# Mutating a minibinder against guanylate kinase

The target is guanylate kinase from a sordariomyceta fungus, an enzyme that transfers phosphate from ATP to GMP.

Target sequence: MAPLPPTTNPIIISGPSGVGKGTLYKLLLERHPSVFCTSISHTTRDPRPGETRDVDYYYTDMATFEKMIEEGGFVEHAKFGGNRYGTSRKMIEEMQGKGRVVVLDIEMEGVKQIHASPLSARYIFISPPSPALETLEKRLRGRGTEKEESIQKRLAQAKNEIEYSKTEGVHDIVIVNDDLEAAYKEMEDFIFGRGQKTQEQDARDGGKAGESVLD

Starting 65-residue binder: MAEFSRPERRALAYLRREYGAAMAADIERRGPSFLYQIVRFLGIFPDELNPADRQAVLDYRAFRN

Predicted starting complex, target first:
Amino acid sequence: MAPLPPTTNPIIISGPSGVGKGTLYKLLLERHPSVFCTSISHTTRDPRPGETRDVDYYYTDMATFEKMIEEGGFVEHAKFGGNRYGTSRKMIEEMQGKGRVVVLDIEMEGVKQIHASPLSARYIFISPPSPALETLEKRLRGRGTEKEESIQKRLAQAKNEIEYSKTEGVHDIVIVNDDLEAAYKEMEDFIFGRGQKTQEQDARDGGKAGESVLD
Amino acid sequence: MAEFSRPERRALAYLRREYGAAMAADIERRGPSFLYQIVRFLGIFPDELNPADRQAVLDYRAFRN
């Protein structure tokens, strides 16, 4: 069977640094390259050598970009280095129309921007195993010579990300990445609607009531 | 100036050389979370970089994984 997701809504993957979200993201794209795709951003900067128009970026001028902002045409955008970058709604909707699912590897501030947009998306948070902050602290300290101020700043950021992830309605699923293949299977099953989809209704139930598959 | 880790400082040095001082200054002012957002938007191709820059980008990606 050539499994297809039950929806073409884009997938938003987030999680604190070091949790392995990038690895999970890449596995999804590698294992289902005909279903999932990455986004193509708009930018106001000129093409650089080796970049291909409509492959690496949609290039536009500042006035056009700003008009798109005013019209609500971006689900996320940022300005830096004198240029603007953004993910357009139209690009995502065009991929959806072709039966493709855009996958975005997005940090917390980007997740907030996408939630504030009218885009319908499915949100996946990748968490370290409990206790989450202690797990991340051991990794940061084990990397060697980071100064204590840097470590504390990273832990504060991770704490904010984990606390934000527990906000009702922000993420559709939280996946603990302890064993990579198990976490990947859980993510894939969620995306393809295998097993448990209805947990989003009253998904306060631990394991008992959630055993029922109603999709 | 925000406290950046070694992989973040190396990525920032690459961005300063490749994209200019204005971008680097924006990142330094806003901090490491903004660096992550920028790198995601920039579409960096490590295979096209000299060995030192390639390693800086790959180390940063491993750090952020």

The target site includes a glycine-rich stretch from Ser17 to Thr23, strands carrying Glu76, Phe80, Tyr85 and Asp105, and a helical patch with Lys153, Arg154 and Gln157. Nothing is measured at the bench: all structures and outcomes are computed. Each mutant is made from, and compared with, the best design so far, called the baseline.

## E3L/F34D/R64Q

Binder Glu3 lies near target Glu149, and binder Phe34 rests on target Phe80. Binder Arg64 hydrogen-bonds to target Ser17 and sits near positively charged Lys21. Introduce these mutations and the result is a large improvement in predicted binding.

Leu3 meets target Lys153, Asp34 still touches Phe80, and Gln64 keeps a backbone hydrogen bond to Lys21. Relief of two like-charge pairings may explain the gain, though no mutation is isolated. This becomes the baseline.

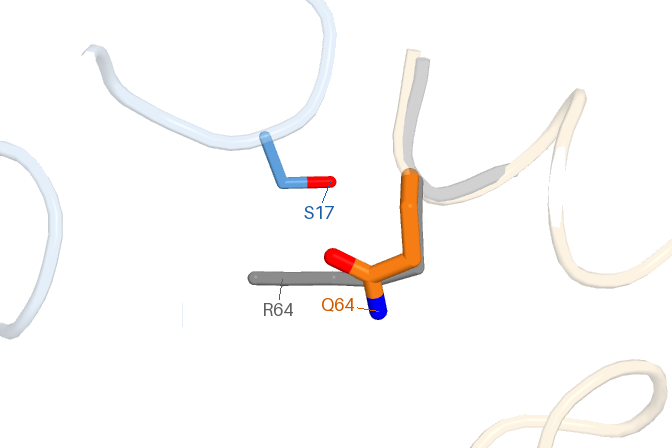
R64Q beside target Ser17, with the old side chain gray, the new one orange and the target blue. Each close-up shows one of several predicted models, with close polar atoms joined by dashes; a bond that most other predictions lack is treated as absent in the text.

## N65T

The binder's terminal Asn65 hydrogen-bonds along target Val19 to Thr23. For predicted binding, N65T is very harmful.

Threonine keeps backbone bonds to target Val19 and Gly20 but loses those to Lys21, Gly22 and Thr23. Its short, branched side chain probably cannot replace the amide in this phosphate-binding loop.

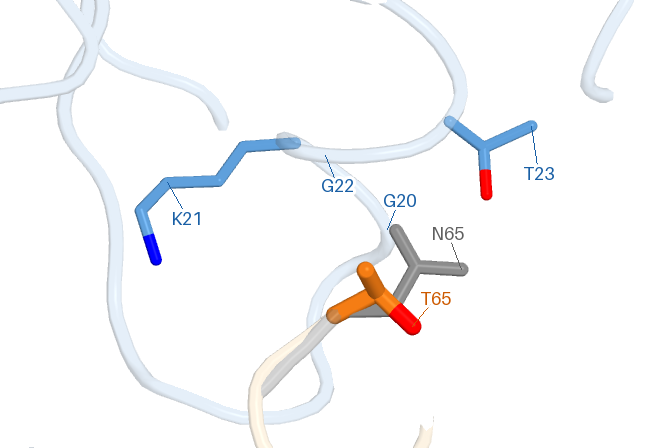
N65T with target Gly20, Lys21, Gly22 and Thr23.

## P7H/F41I/F63H

Binder Pro7 grazes target Thr145, Phe41 nestles against target Glu76, His77, Tyr85 and Gly86, and Phe63 lies against target Glu146 and Arg154. Together, these mutations badly hurt modelled binding.

The mutant cannot be placed reliably, so its contacts are unknown. Losing two phenyl rings from the interface is a plausible cause.

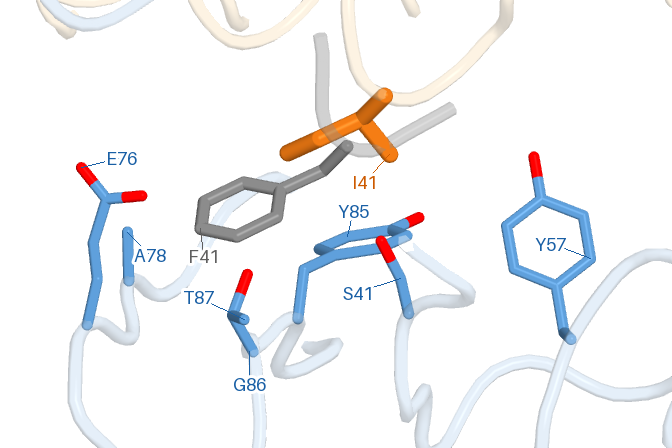
F41I overlaid on the baseline pose, near target Glu76, Tyr85 and Gly86.

## R30W/F63G

Binder Arg30, in helix 2, hydrogen-bonds to the backbone of target Lys79, while Phe63, in helix 4, contacts target Glu146 and Arg154. Set against the baseline, this mutant is predicted to bind far more weakly.

No dependable complex emerges. Glycine removes the ring and may loosen helix 4, but the tryptophan could also be responsible.

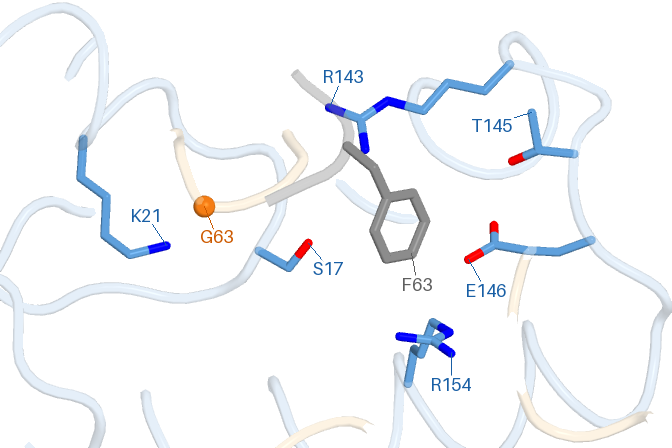
F63G overlaid on the baseline pose, near target Ser17, Arg143, Glu146 and Arg154.

## M23S

Binder Met23, in helix 2, leans on target Phe80 and Tyr85. Introduce M23S and predicted binding improves.

Serine still touches target Phe80, and binder Leu15 and Tyr19 now reach that ring too. A smaller side chain seems to let helix 1 close in. M23S is carried forward.

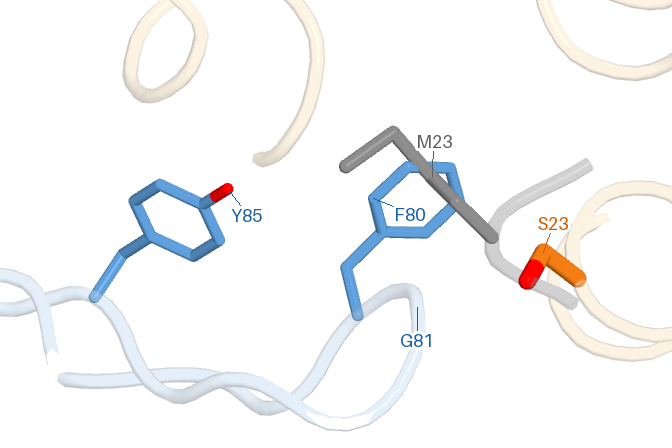
M23S with target Phe80, Gly81 and Tyr85.

## R30M/F63Y

Binder Arg30 bonds to the backbone of target Lys79, and Phe63 now sits against target Ser17, with a backbone bond to Gly18. For computed binding, this pair is very harmful.

The binder's placement is uncertain. Methionine cannot donate arginine's hydrogen bond, and tyrosine's hydroxyl may crowd the target loop; either could matter.

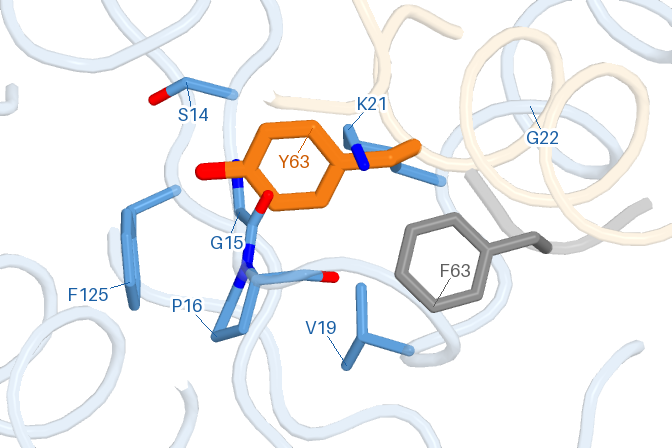
F63Y overlaid on the baseline pose, near target Pro16, Val19 and Lys21.

## Y36K/R40F/F41Q

On binder helix 3, Tyr36 hydrogen-bonds to target Asp105, Arg40 forms a salt bridge with target Glu76, and Phe41 lies against target Tyr85 and its neighbours. Changing all three severely hurts predicted binding.

No trustworthy arrangement is found, probably because a charge pair and two aromatic contacts go at once.

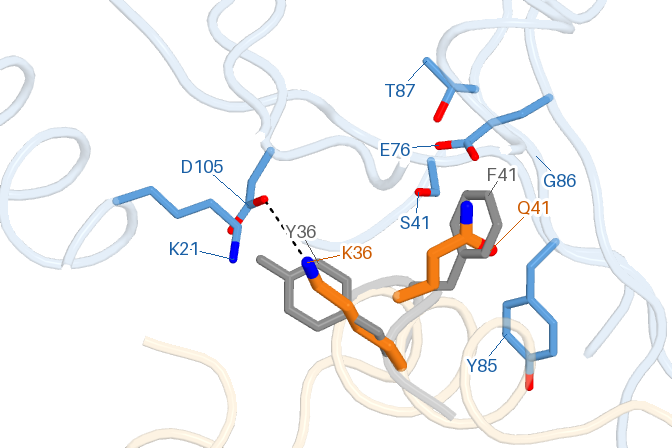
F41Q and Y36K with target Lys21, Glu76, Tyr85 and Asp105.

## Y19W/P32D/Q37W

Binder Tyr19 contacts target Arg48 and Phe80, Pro32 brushes target Arg154, and Gln37 hydrogen-bonds to target Glu76. Beside the baseline, this mutant is expected to be a much weaker binder.

Its position on the target is unresolved. Two tryptophans may be too bulky, and losing the proline may add to the cost.

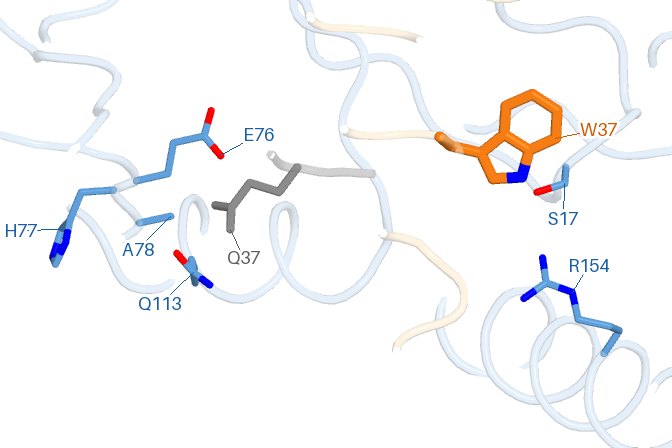
Q37W overlaid on the baseline pose, near target Glu76, His77 and Ala78.

## S23M/F45K/Q64R

Binder Ser23 touches target Phe80, loop residue Phe45 skims target Asp56, and Gln64 bonds to target Ser17 and Lys21. Introduce this trio and modelled binding declines steeply.

The binder settles differently, and none of the new residues holds a lasting contact. Two mutations undo changes from earlier improved mutants, which may explain the drop, though F45K could contribute.

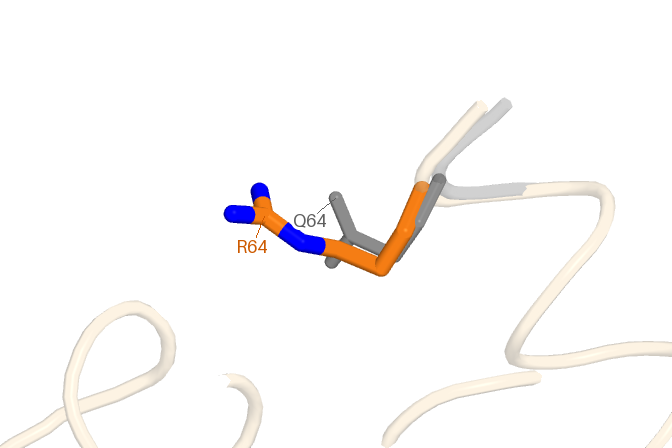
Q64R with the old binder overlaid on the new pose, and no target residue near enough to draw.

## Y36F/N65H

Binder Tyr36 hydrogen-bonds to target Asp105, and Asn65 bonds along the target's glycine-rich stretch. For predicted binding, these mutations are very damaging.

Phe36 still touches target Glu107 but has no hydroxyl for Asp105, while His65 merely rests on target Gly22. The missing hydrogen bonds probably account for the loss.

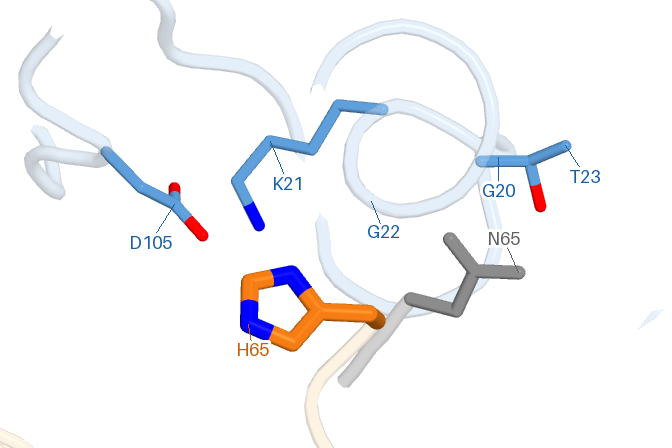
N65H with target Gly20 to Thr23 and Asp105.

## S23L/R30Y/Q37T

Binder Ser23, Arg30 and Gln37 contact target Phe80, Lys79 and Glu76, respectively. This combination greatly hurts computed binding.

The complex is too uncertain to read. Renewed bulk at binder position 23 and the replacement of two hydrogen-bonding residues are all possible causes.

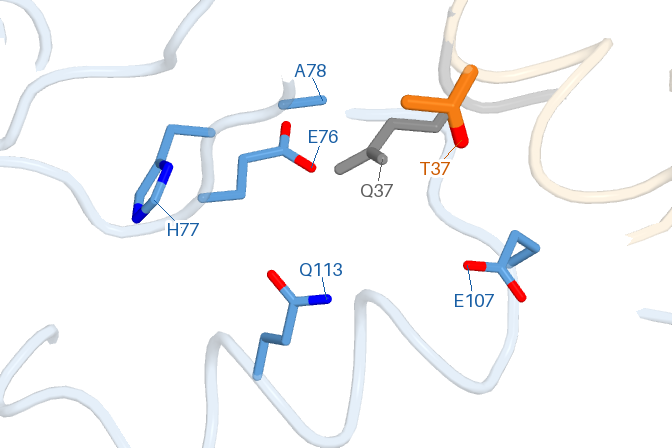
Q37T overlaid on the baseline pose, near target Glu76, His77 and Glu107.

## P32Y

Binder Pro32, at the start of helix 3, makes only glancing contact with target Arg154. Against the baseline, P32Y is a far weaker predicted binder.

No reliable placement results, which so slight a contact does not explain. Proline may shape the helix start, or tyrosine may not fit.

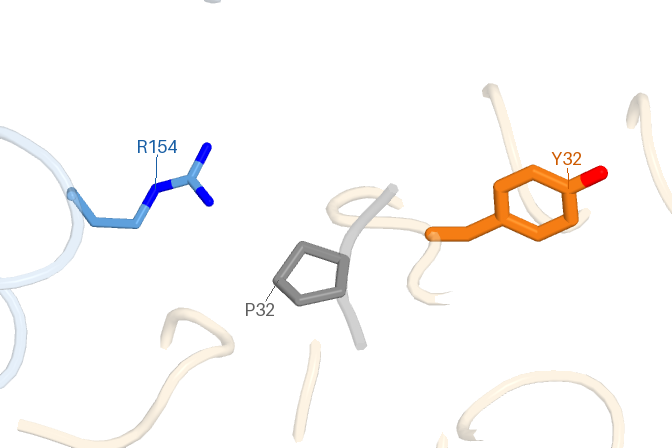
P32Y overlaid on the baseline pose, beside target Arg154.

## L3Y/D34F

Binder Leu3, in the opening loop, rests on target Lys153, while Asp34 has no consistent partner. Introduce both mutations and predicted binding improves.

Tyr3 lies against target Lys153 and Gln157 and hydrogen-bonds to both, reaching the latter through its backbone. Phe34 only grazes target Ala78 and Lys79, and binder Arg40 gains a salt bridge with target Glu107. The contacts point toward the tyrosine, but it is not tested alone. Both mutations enter the baseline.

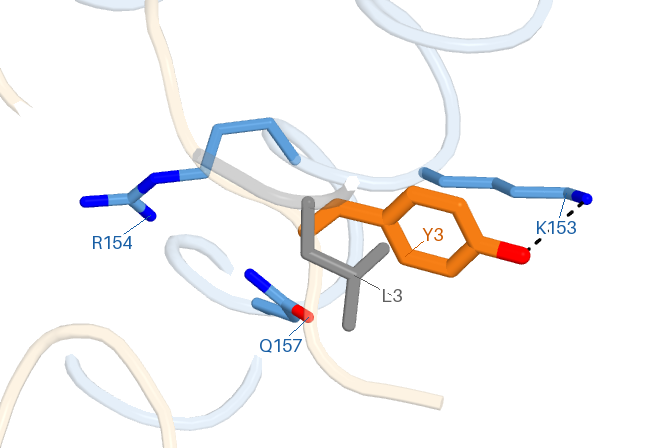
L3Y with target Lys153, Arg154 and Gln157.

## R6Y/S33V/A62L

The backbone of binder Arg6 bonds to target Glu146, Ser33 touches target Glu109, and Ala62 just reaches target Arg139. For modelled binding, this set is very harmful.

Tyr6 finds no stable partner, Val33 meets target Glu107 and Glu109, and Leu62 brushes target Arg143. Binder Tyr3 also loses its bond to Lys153. A nonpolar valine may suit those acidic neighbours poorly, although its share is unknown.

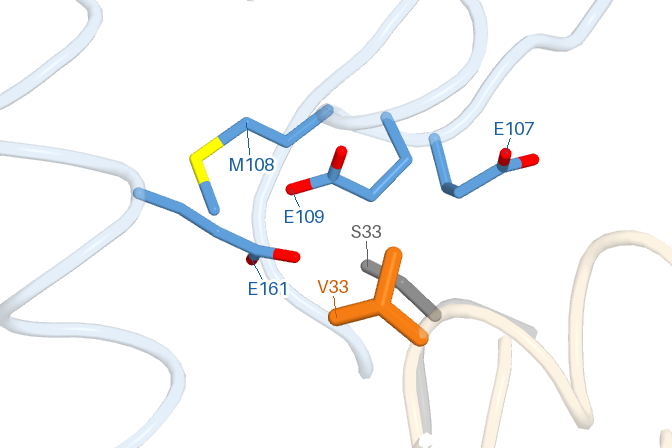
S33V with target Glu107, Met108, Glu109 and Glu161.

## P32E

Binder Pro32 now sits against target Arg154. Mutating it to glutamate sharply hurts predicted binding.

Glu32 forms a salt bridge with target Lys153, but binder Tyr3 loses its hydrogen bond to that lysine, and binder Arg9 its salt bridge to target Glu146. The new charge pair may come at the expense of existing contacts and of proline's rigidity.

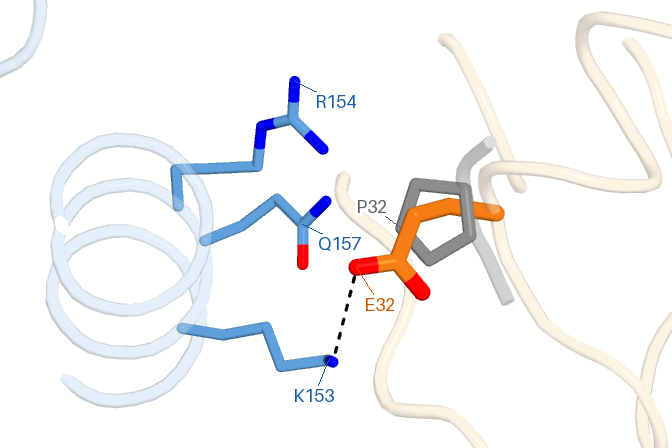
P32E with target Lys153, Arg154 and Gln157.

## E3Y/M23S/R64Q and what the target wants

The best design carries these three net mutations, with binder Phe34 restored. It ranks far above the start, and its interface is predicted with confidence.

Final sequence: MAYFSRPERRALAYLRREYGAASAADIERRGPSFLYQIVRFLGIFPDELNPADRQAVLDYRAFQN

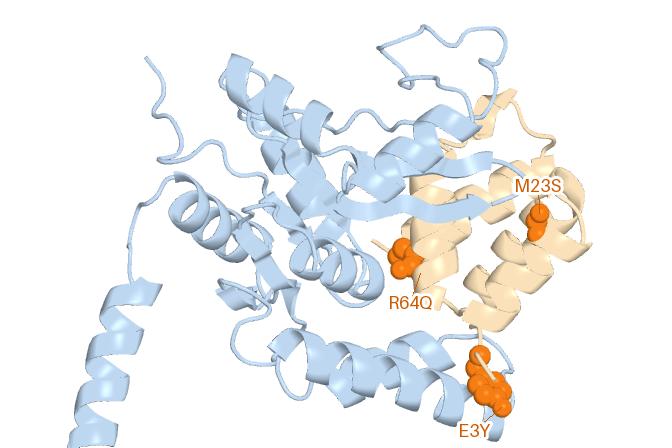
The final complex, with the target pale blue, the binder pale orange and side chains that differ from the start as orange spheres.

The predictions favor a binder whose helix 3 matches the target's strands: Tyr36 bonding to target Asp105, Gln37 and Arg40 engaging target Glu76, and Phe41 against target Tyr85. They also favor keeping binder Arg30 and Phe63. All six are mutated only in combinations, so their individual importance is inferred.

Single mutants give firmer evidence. On the binder, they favor small serine over methionine at 23 beside target Phe80, proline at 32, and asparagine at 65 for the glycine-rich loop. Near target Lys153 and Lys21, the preferred design presents neutral hydrogen-bonding residues, Tyr3 and Gln64.

The predictions argue against placing like charges together, stripping hydrogen bonds from the binder's tail, and trading binder Pro32 for bulk or negative charge, even when a new salt bridge forms.